The binder covered a surface of the target, a DUF503 domain-containing protein from an Omnitrophica bacterium, formed mainly by β-strands and bordered by a basic helix and the N-terminal segment. The starting design, a 94-residue minibinder, lay against it with its first and fourth helices. All structures and binding outcomes described here were computed, and none was measured.

Target sequence: MFENTTTHLQLLTVRLHIPHAQSLKEKRMVIKSLKERMRHKFNVTVAEIGQQDKWQVATLGIAMVGNDNRRIHASLQNVITFMERFGLCEICETDIEEL

Starting binder sequence: SDDEEKRQFLRQLVDGFLDALDAYNRHGAGSPELRRAADDFLRVLADLRAATTSPRIRRRVDRVQAAVRRAIREGSDMSDVRREFRALLKAMLQ

Structure prediction before any mutation:
Amino acid sequence: MFENTTTHLQLLTVRLHIPHAQSLKEKRMVIKSLKERMRHKFNVTVAEIGQQDKWQVATLGIAMVGNDNRRIHASLQNVITFMERFGLCEICETDIEEL
Amino acid sequence: SDDEEKRQFLRQLVDGFLDALDAYNRHGAGSPELRRAADDFLRVLADLRAATTSPRIRRRVDRVQAAVRRAIREGSDMSDVRREFRALLKAMLQ
């Protein structure tokens, strides 16, 4: 047994402000689009995990599994940068937890 | 490889948990959406239990499944499920 491959998981929690949403429907369209683009561009699992009944606030959970914590962390930083450039949301808070 | 199979299970488990949490927060306790997501999550947990030889992992799976069933039965929030699921994840990631 000569291979020492380990498994790592990190969870990114993001609180978002959606300044132009004027209804839950409009917020959900923005969040749906953001989730779809994240899933397409990154190998992540993503869900809205809080603030579902608020028009202009959302909390997303984003998880990534891999074999290299530094690569996972770098990928999650790229997810944050992507969200900053998405244009329809503002990031209020981020938190990355290594499990 | 065994490591890749473990990563695939972790991805499926996290996806199942996050889908259940989203269903709870969007549709509430007692919703058919939460029931469907919980059933899917319970199924992935059962698949893991069958695939592992670790008594420690099996015990953690049993605890998560019990917490899910309790939350559905009692219409409670997902906090116990989250706590037990994090313990399962930590056991798998050692």
């Amino acid at each position: 047994m000569f291979e020492n491959t380990t498994t790592h998981l990190q969870l990114l929690t993001v609180r978002l402000h959606i300044p132009h949403a004027q209804s839950l429907k409009e917020k959900r369209m923005v969040i749906k689009s953001l989730k779809e683009r994240m899933r397409h561009k990154f190998n992540v699992t993503v869900a809205e995990i809080g603030q579902q009944d608020k028009w202009q606030v959302a909390t997303l959970g984003i998880a990534m599994v891999g074999n290299d914590n530094r690569r996972i962390h770098a990928s999650l930083q790229n997810v944050i940068t992507f969200m900053e450039r998405f244009g329809l949301c503002e990031i209020c808070e981020t938190d990355i937890e290594e499990l | 490889s065994d490591d890749e199979e473990k990563r695939q299970f972790l991805r499926q488990l996290v996806d199942g948990f996050l889908d259940a949490l989203d269903a709870y927060n969007r549709h509430g306790a007692g919703s058919p959406e939460l029931r469907r997501a919980a059933d899917d999550f319970l199924r992935v947990l059962a698949d893991l239990r069958a695939a592992t030889t670790s008594p420690r992992i099996r015990r953690r799976v049993d605890r998560v499944q019990a917490a899910v069933r309790r939350a559905i039965r009692e219409g409670s929030d997902m906090s116990d499920v989250r706590r037990e699921f994090r313990a399962l994840l930590k056991a798998m990631l050692q």

Each trial made one or two replacements in the best design so far, called the parent sequence, and was compared with it.

After the first trial changed Asn25 to Thr and Arg26 to Glu in helix 1, the binder was predicted to hold the target more tightly than the starting design did. Arg26 had formed a salt bridge with target Glu48 but lay near the like charges of Arg28 and Lys35. Glu26 paired with Lys35 instead, although it now neighboured Glu48. At binder position 25, the hydrogen bond moved from the backbone of target Ile49 to that of Glu48. This trial could not separate the two effects, and both replacements were carried forward.

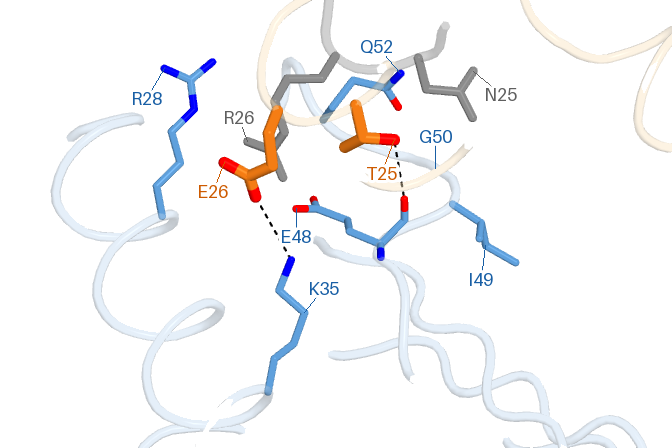
Asn25 to Thr and Arg26 to Glu near target Arg28, Lys35, Glu48 and Gln52, with old side chains in gray, new ones in orange and target residues in blue. Here and below, any dashes link polar atoms that lie close in one sampled model; the text goes by what most predictions agree on, which may be fewer bonds.

Changing Asp22 to Asn, also in helix 1, greatly decreased the predicted affinity. In the parent sequence, Asp22 formed salt bridges with target Lys35 and Arg39, rested on Ala47 and hydrogen-bonded to the Glu48 backbone, whereas Asn22 only grazed Glu48. Since the two side chains are similar in size, the lost charge was the likely cause.

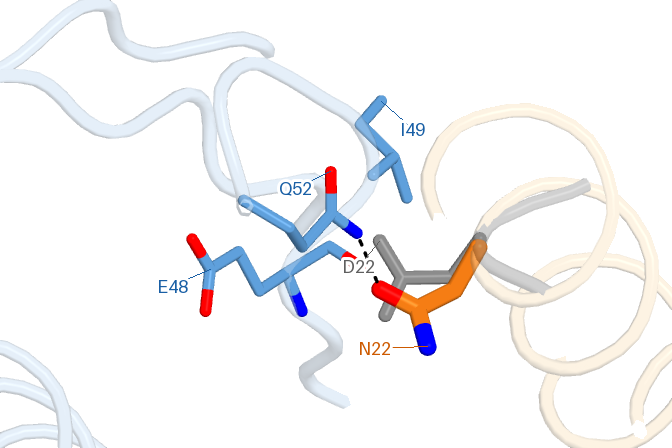
Asp22 to Asn near target Glu48, Ile49 and Gln52, with the old binder laid onto the new pose.

The pairing of Leu21 to Pro with Leu89 to Glu was computed to bind far worse than the parent sequence. Leu21, in helix 1, had rested on target Ile49, and Leu89, in helix 4, on Leu9 and Leu99. The variant could not be placed reliably on the target. Proline disrupts helices and glutamate suits greasy surfaces poorly, so either could have been responsible.

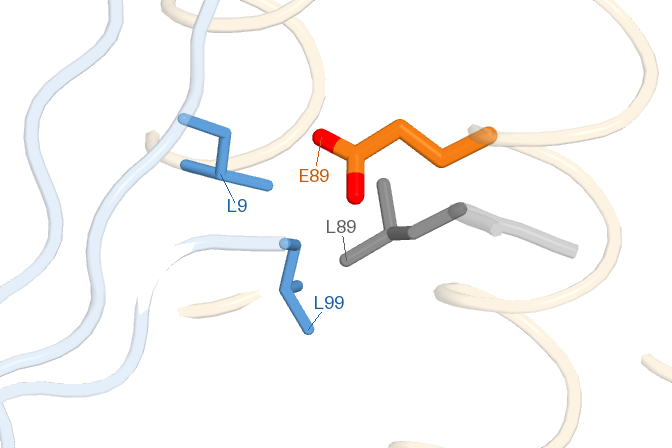
Leu89 to Glu near target Leu9 and Leu99, with the variant laid onto the earlier design's pose.

Following the replacement of Arg11 with Glu in helix 1, the target was expected to be bound less well. Glu11 still lay against target Val65 but lost the hydrogen bond to its backbone, plausibly because a carboxylate cannot donate one as arginine does. Binder Arg7 also lost contact with Val65 and Gly66.

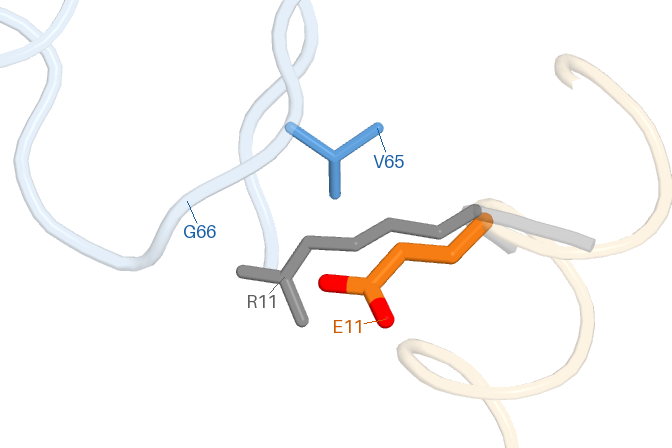
Arg11 to Glu beside target Val65 and Gly66.

With Leu93 changed to Glu at the end of helix 4, the modelled hold on the target was much looser. Leu93 had nestled against target Thr7, Leu9 and Leu99, and no dependable binding arrangement emerged without it. This largely nonpolar patch probably could not accommodate a charge.

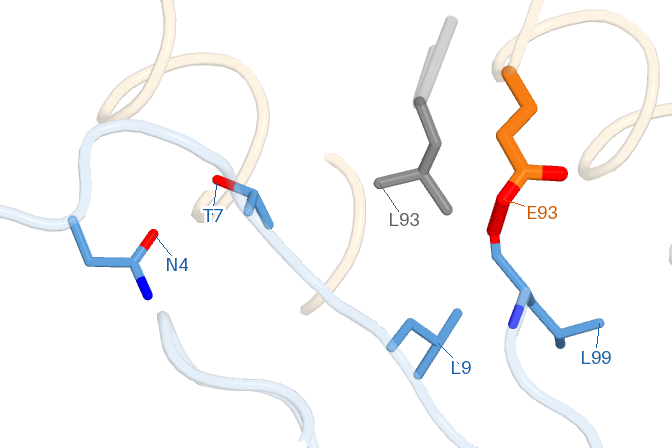
Leu93 to Glu near target Thr7, Leu9 and Leu99.

Introducing Ala51 to Trp together with Leu93 to Ser sharply lowered the predicted affinity. Ala51, in helix 2, had made no lasting contact with the target, and the position of the variant was again uncertain. Losing the leucine's nonpolar contacts was a plausible cause, but the bulky tryptophan could not be excluded.

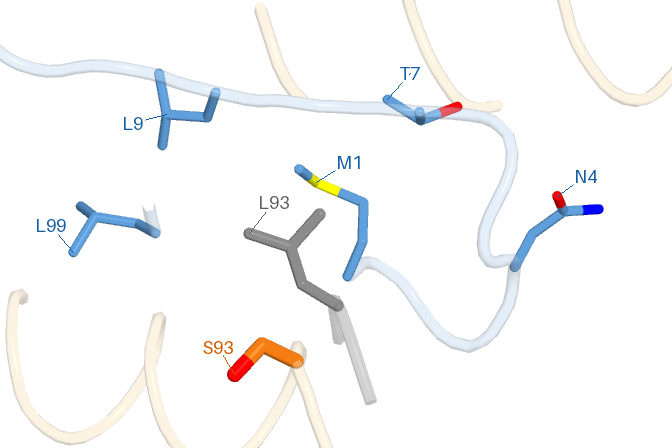
Leu93 to Ser near target Thr7, Leu9 and Leu99.

The replacement Leu18 to Phe, in the middle of helix 1, gave better predicted binding than the parent sequence. Leu18 had touched target Thr45 and Ala47, and the phenyl ring extended this to Val46, Gly61 and Ala63. The small side chains on these strands probably left room for a broad, flat group. Although binder Asp22 and Thr25 lost their hydrogen bonds to the Glu48 backbone, Thr25 gained one to Gln52, and Phe18 was carried forward.

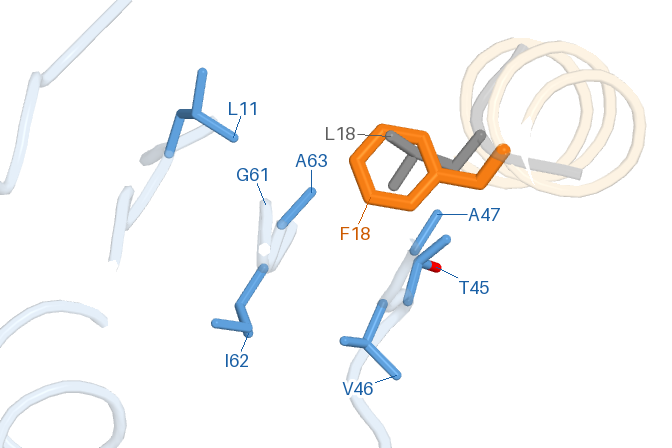
Leu18 to Phe against target Thr45, Val46, Ala47, Gly61 and Ala63.

Following the change of Asp15 to Asn in helix 1, the target was predicted to be bound as well as by the parent sequence. Both residues hydrogen-bonded to target Thr45, an interaction that requires no charge. Like other neutral replacements, this one was not retained.

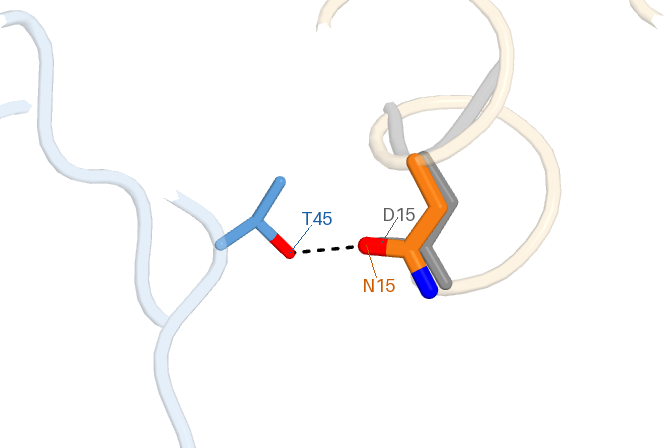
Asp15 to Asn beside target Thr45.

After Phe9 was changed to Trp in helix 1, the computed hold was about as tight as before. Phe9 had touched target Met1, whereas Trp9 kept no consistent contact, and binder Asp3 and Lys6 picked up contacts with Thr7. The contact with Met1 seemed to be dispensable.

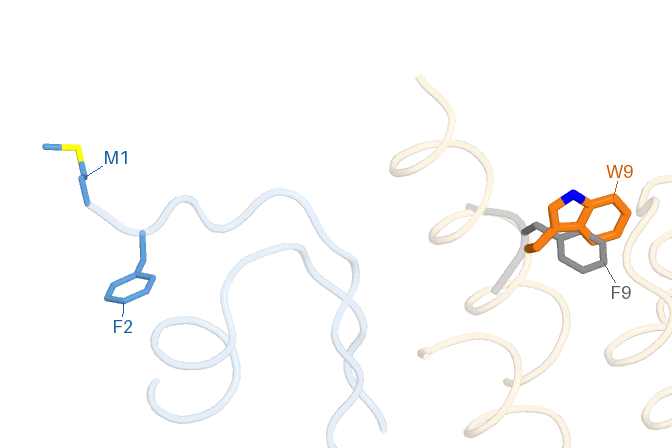
Phe9 to Trp near target Met1 and Phe2.

Substituting Met92 to Val in helix 4 left the predicted affinity essentially unchanged. The shorter, branched side chain still rested on target Phe2, suggesting that either nonpolar residue could serve there.

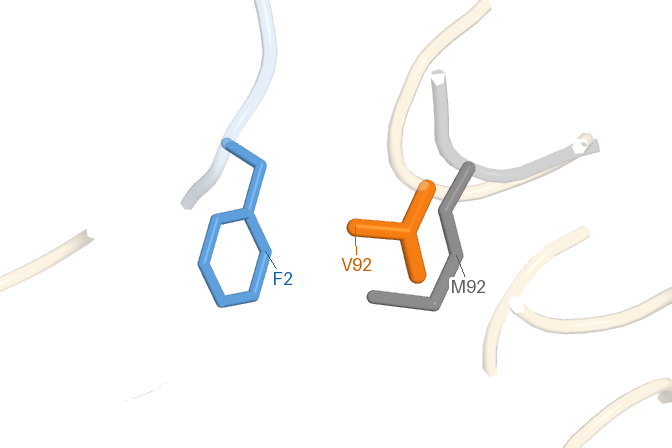
Met92 to Val beside target Phe2.

Leu93 to Ala was modelled as binding worse than the parent sequence. Alanine touched target Phe2 but no longer reached Thr7, Leu9 or Leu99, and binder Lys90 also lost contact with Leu99. Taken with the glutamate and serine variants, this suggested that the position needed both nonpolar character and bulk.

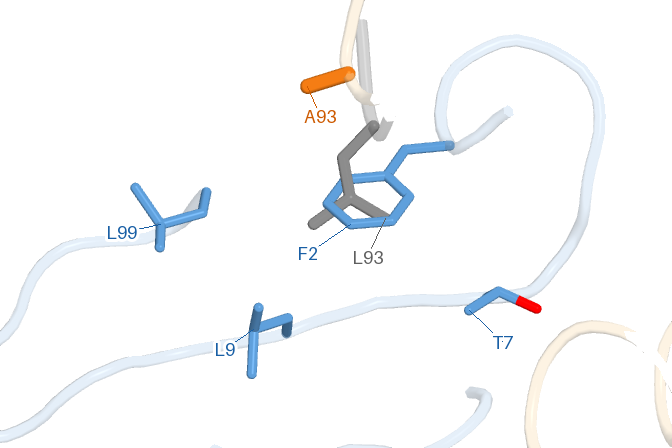
Leu93 to Ala among target Phe2, Thr7, Leu9 and Leu99.

Following the replacement of Thr52 with Ile in a binder loop, the target was expected to be bound about equally well. Isoleucine turned a glancing contact with target Met1 into fuller packing, while binder Leu93 lost touch with Thr7. Added contact with the target's N-terminus brought no evident net benefit.

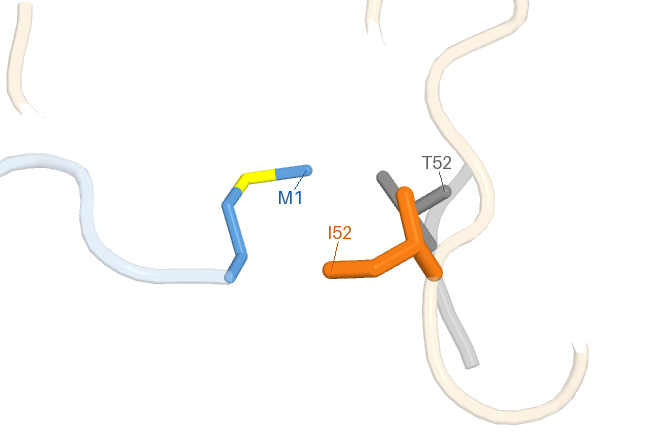
Thr52 to Ile beside target Met1.

After Thr25 was returned to Asn, the binder was predicted to hold on about as tightly as the parent sequence. Both residues touched and hydrogen-bonded to target Gln52, and Asn25 bonded to the backbone of Glu48 where threonine had simply leaned on that residue. This pointed to Glu26 as the likelier source of the first trial's gain, although Phe18 had been added in the meantime.

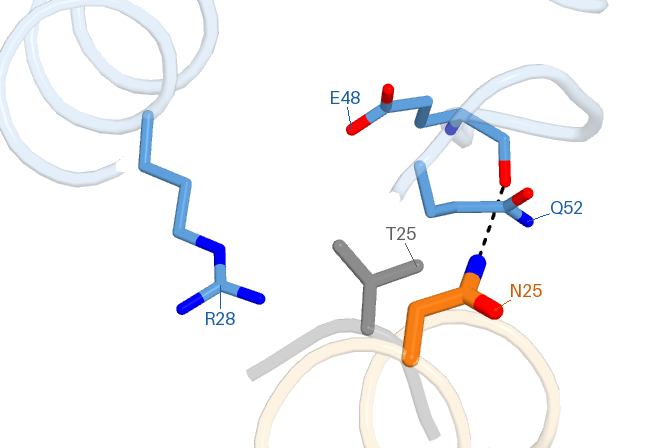
Thr25 to Asn near target Arg28, Glu48 and Gln52.

Introducing Asp22 to Arg greatly reduced the computed affinity. The salt bridges with target Lys35 and Arg39 gave way to a positive charge close to Lys35, and binder Asp15 and Leu21 lost their contacts with Thr45 and Ala47. Because neutral asparagine had also fared badly, the missing negative charge probably mattered even without the added repulsion.

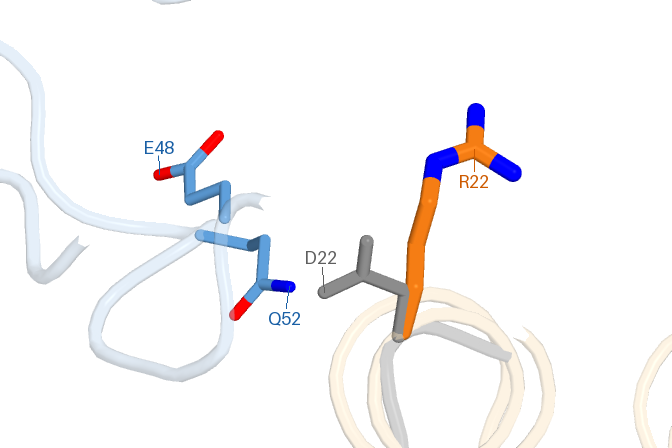
Asp22 to Arg near target Glu48 and Gln52, with the old binder laid onto the new pose.

The combination of Val14 to Lys and Arg82 to Ala was predicted to bind far worse. In helix 1, Val14 had touched target Thr45, while Lys14 hydrogen-bonded to it and also reached Ala63 and Val65. In helix 4, Ala82 lost the arginine's contact with target Ile49. Burying a charge on uncharged strands may have been costly, as may uncovering Ile49, but neither replacement was tested alone.

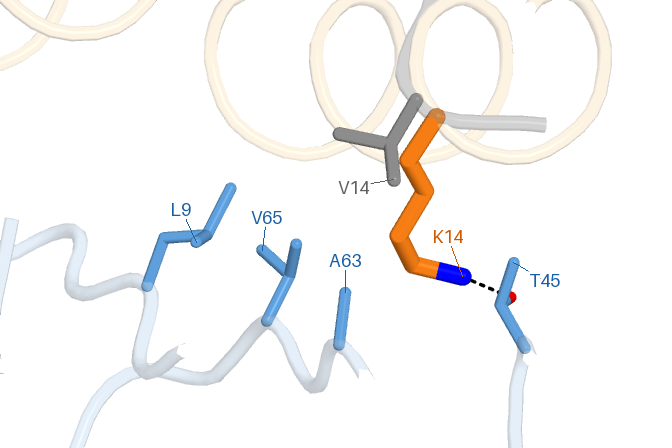
Val14 to Lys among target Leu9, Thr45, Ala63 and Val65.

Following the change of Val81 to Ala in helix 4, the target was predicted to be bound better than by the parent sequence. Neither residue made a persistent contact with the target, so the contacts did not explain the gain. An effect within the binder was possible, since alanine favors helices more than valine does. Ala81 was carried forward.

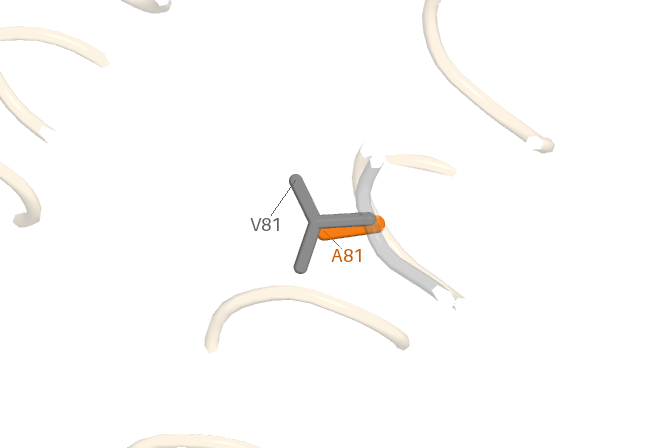
Val81 to Ala, with no target residue close enough to be drawn.

After Arg56 to Glu and Gln65 to Ala, both in helix 3, the modelled hold stayed about the same. Neither position engaged the target before or afterwards, which probably explained why even a charge reversal was tolerated.

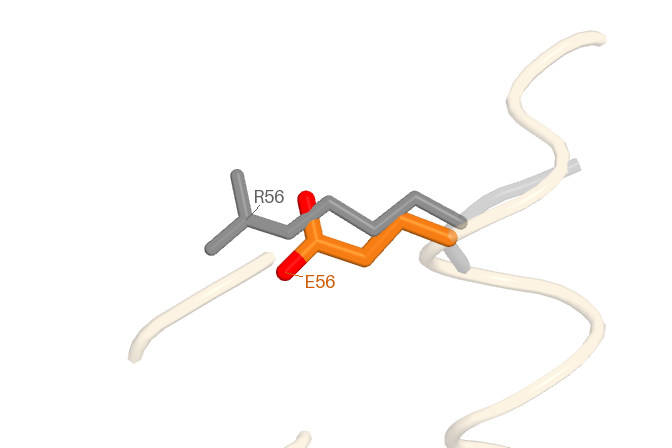
Arg56 to Glu, with no target residue close enough to be drawn.

Changing Tyr24 to Phe in helix 1 made little difference to the predicted affinity. Either ring merely brushed target Gln52, so the hydroxyl appeared unnecessary. Binder Arg11 meanwhile exchanged its contacts with target Val65 for hydrogen bonds to Asn43 and Thr45, suggesting that it could use alternative partners.

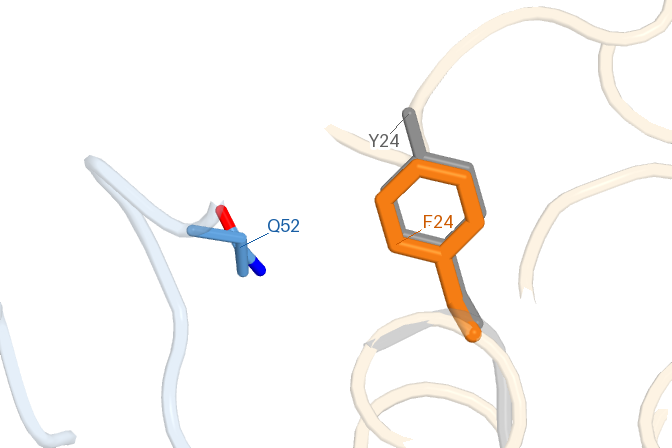
Tyr24 to Phe near target Gln52.

Asp15 to His was computed to be roughly equivalent to the parent sequence. Histidine lost the hydrogen bond to target Thr45 and only skimmed that residue. Together with the asparagine variant, this implied that neither the charge nor the bond was important at binder position 15.

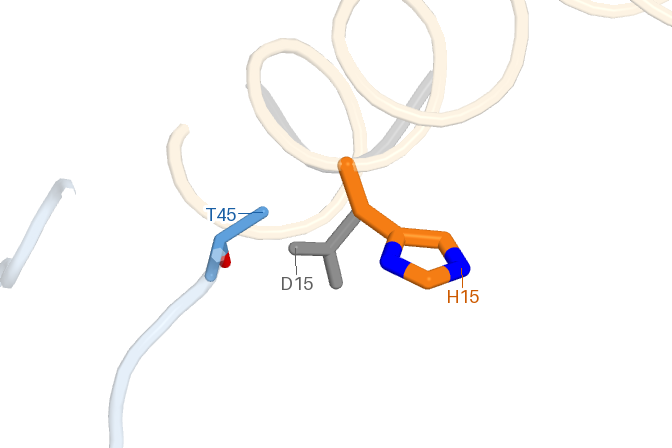
Asp15 to His beside target Thr45.

The best design overall therefore carried Leu18 to Phe, Asn25 to Thr, Arg26 to Glu and Val81 to Ala. It was predicted to bind far better than the starting design, and its interface was modelled with confidence.

Final binder sequence: SDDEEKRQFLRQLVDGFFDALDAYTEHGAGSPELRRAADDFLRVLADLRAATTSPRIRRRVDRVQAAVRRAIREGSDMSDARREFRALLKAMLQ

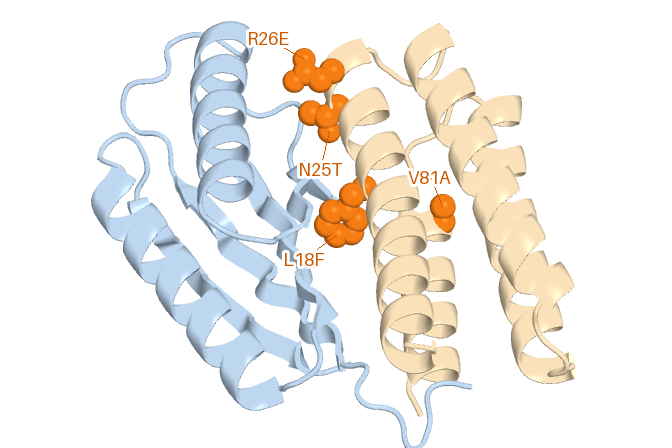
The whole final complex, with the target in pale blue, the binder in pale orange and the side chains that differ from the start as orange spheres.

Taken together, the predictions favored a binder that covered the target's strands with nonpolar side chains and met its basic helix with negative charge. Binder position 18 did best with an aromatic ring over target Thr45, Ala47, Gly61 and Ala63. Position 93 called for a large nonpolar residue such as leucine beside target Leu99, supported by binder Leu89 on target Leu9 and Leu99. Position 22 needed its negative charge opposite target Lys35 and Arg39, and arginine, a hydrogen-bond donor, was preferred to glutamate at position 11. Glutamate at position 26 was probably helpful, though it was not among the final model's contacts, and alanine was favored at position 81 for reasons that remained unclear.

Binder positions 9, 15, 24, 25, 52, 56, 65 and 92 tolerated the replacements tried. The predictions argued against neutralizing or reversing the charge at position 22 and against a small or charged residue at position 93. On the weaker evidence of paired replacements, they also discouraged proline within helix 1, charges at positions 14 and 89, and the loss of Arg82 from its place against target Ile49.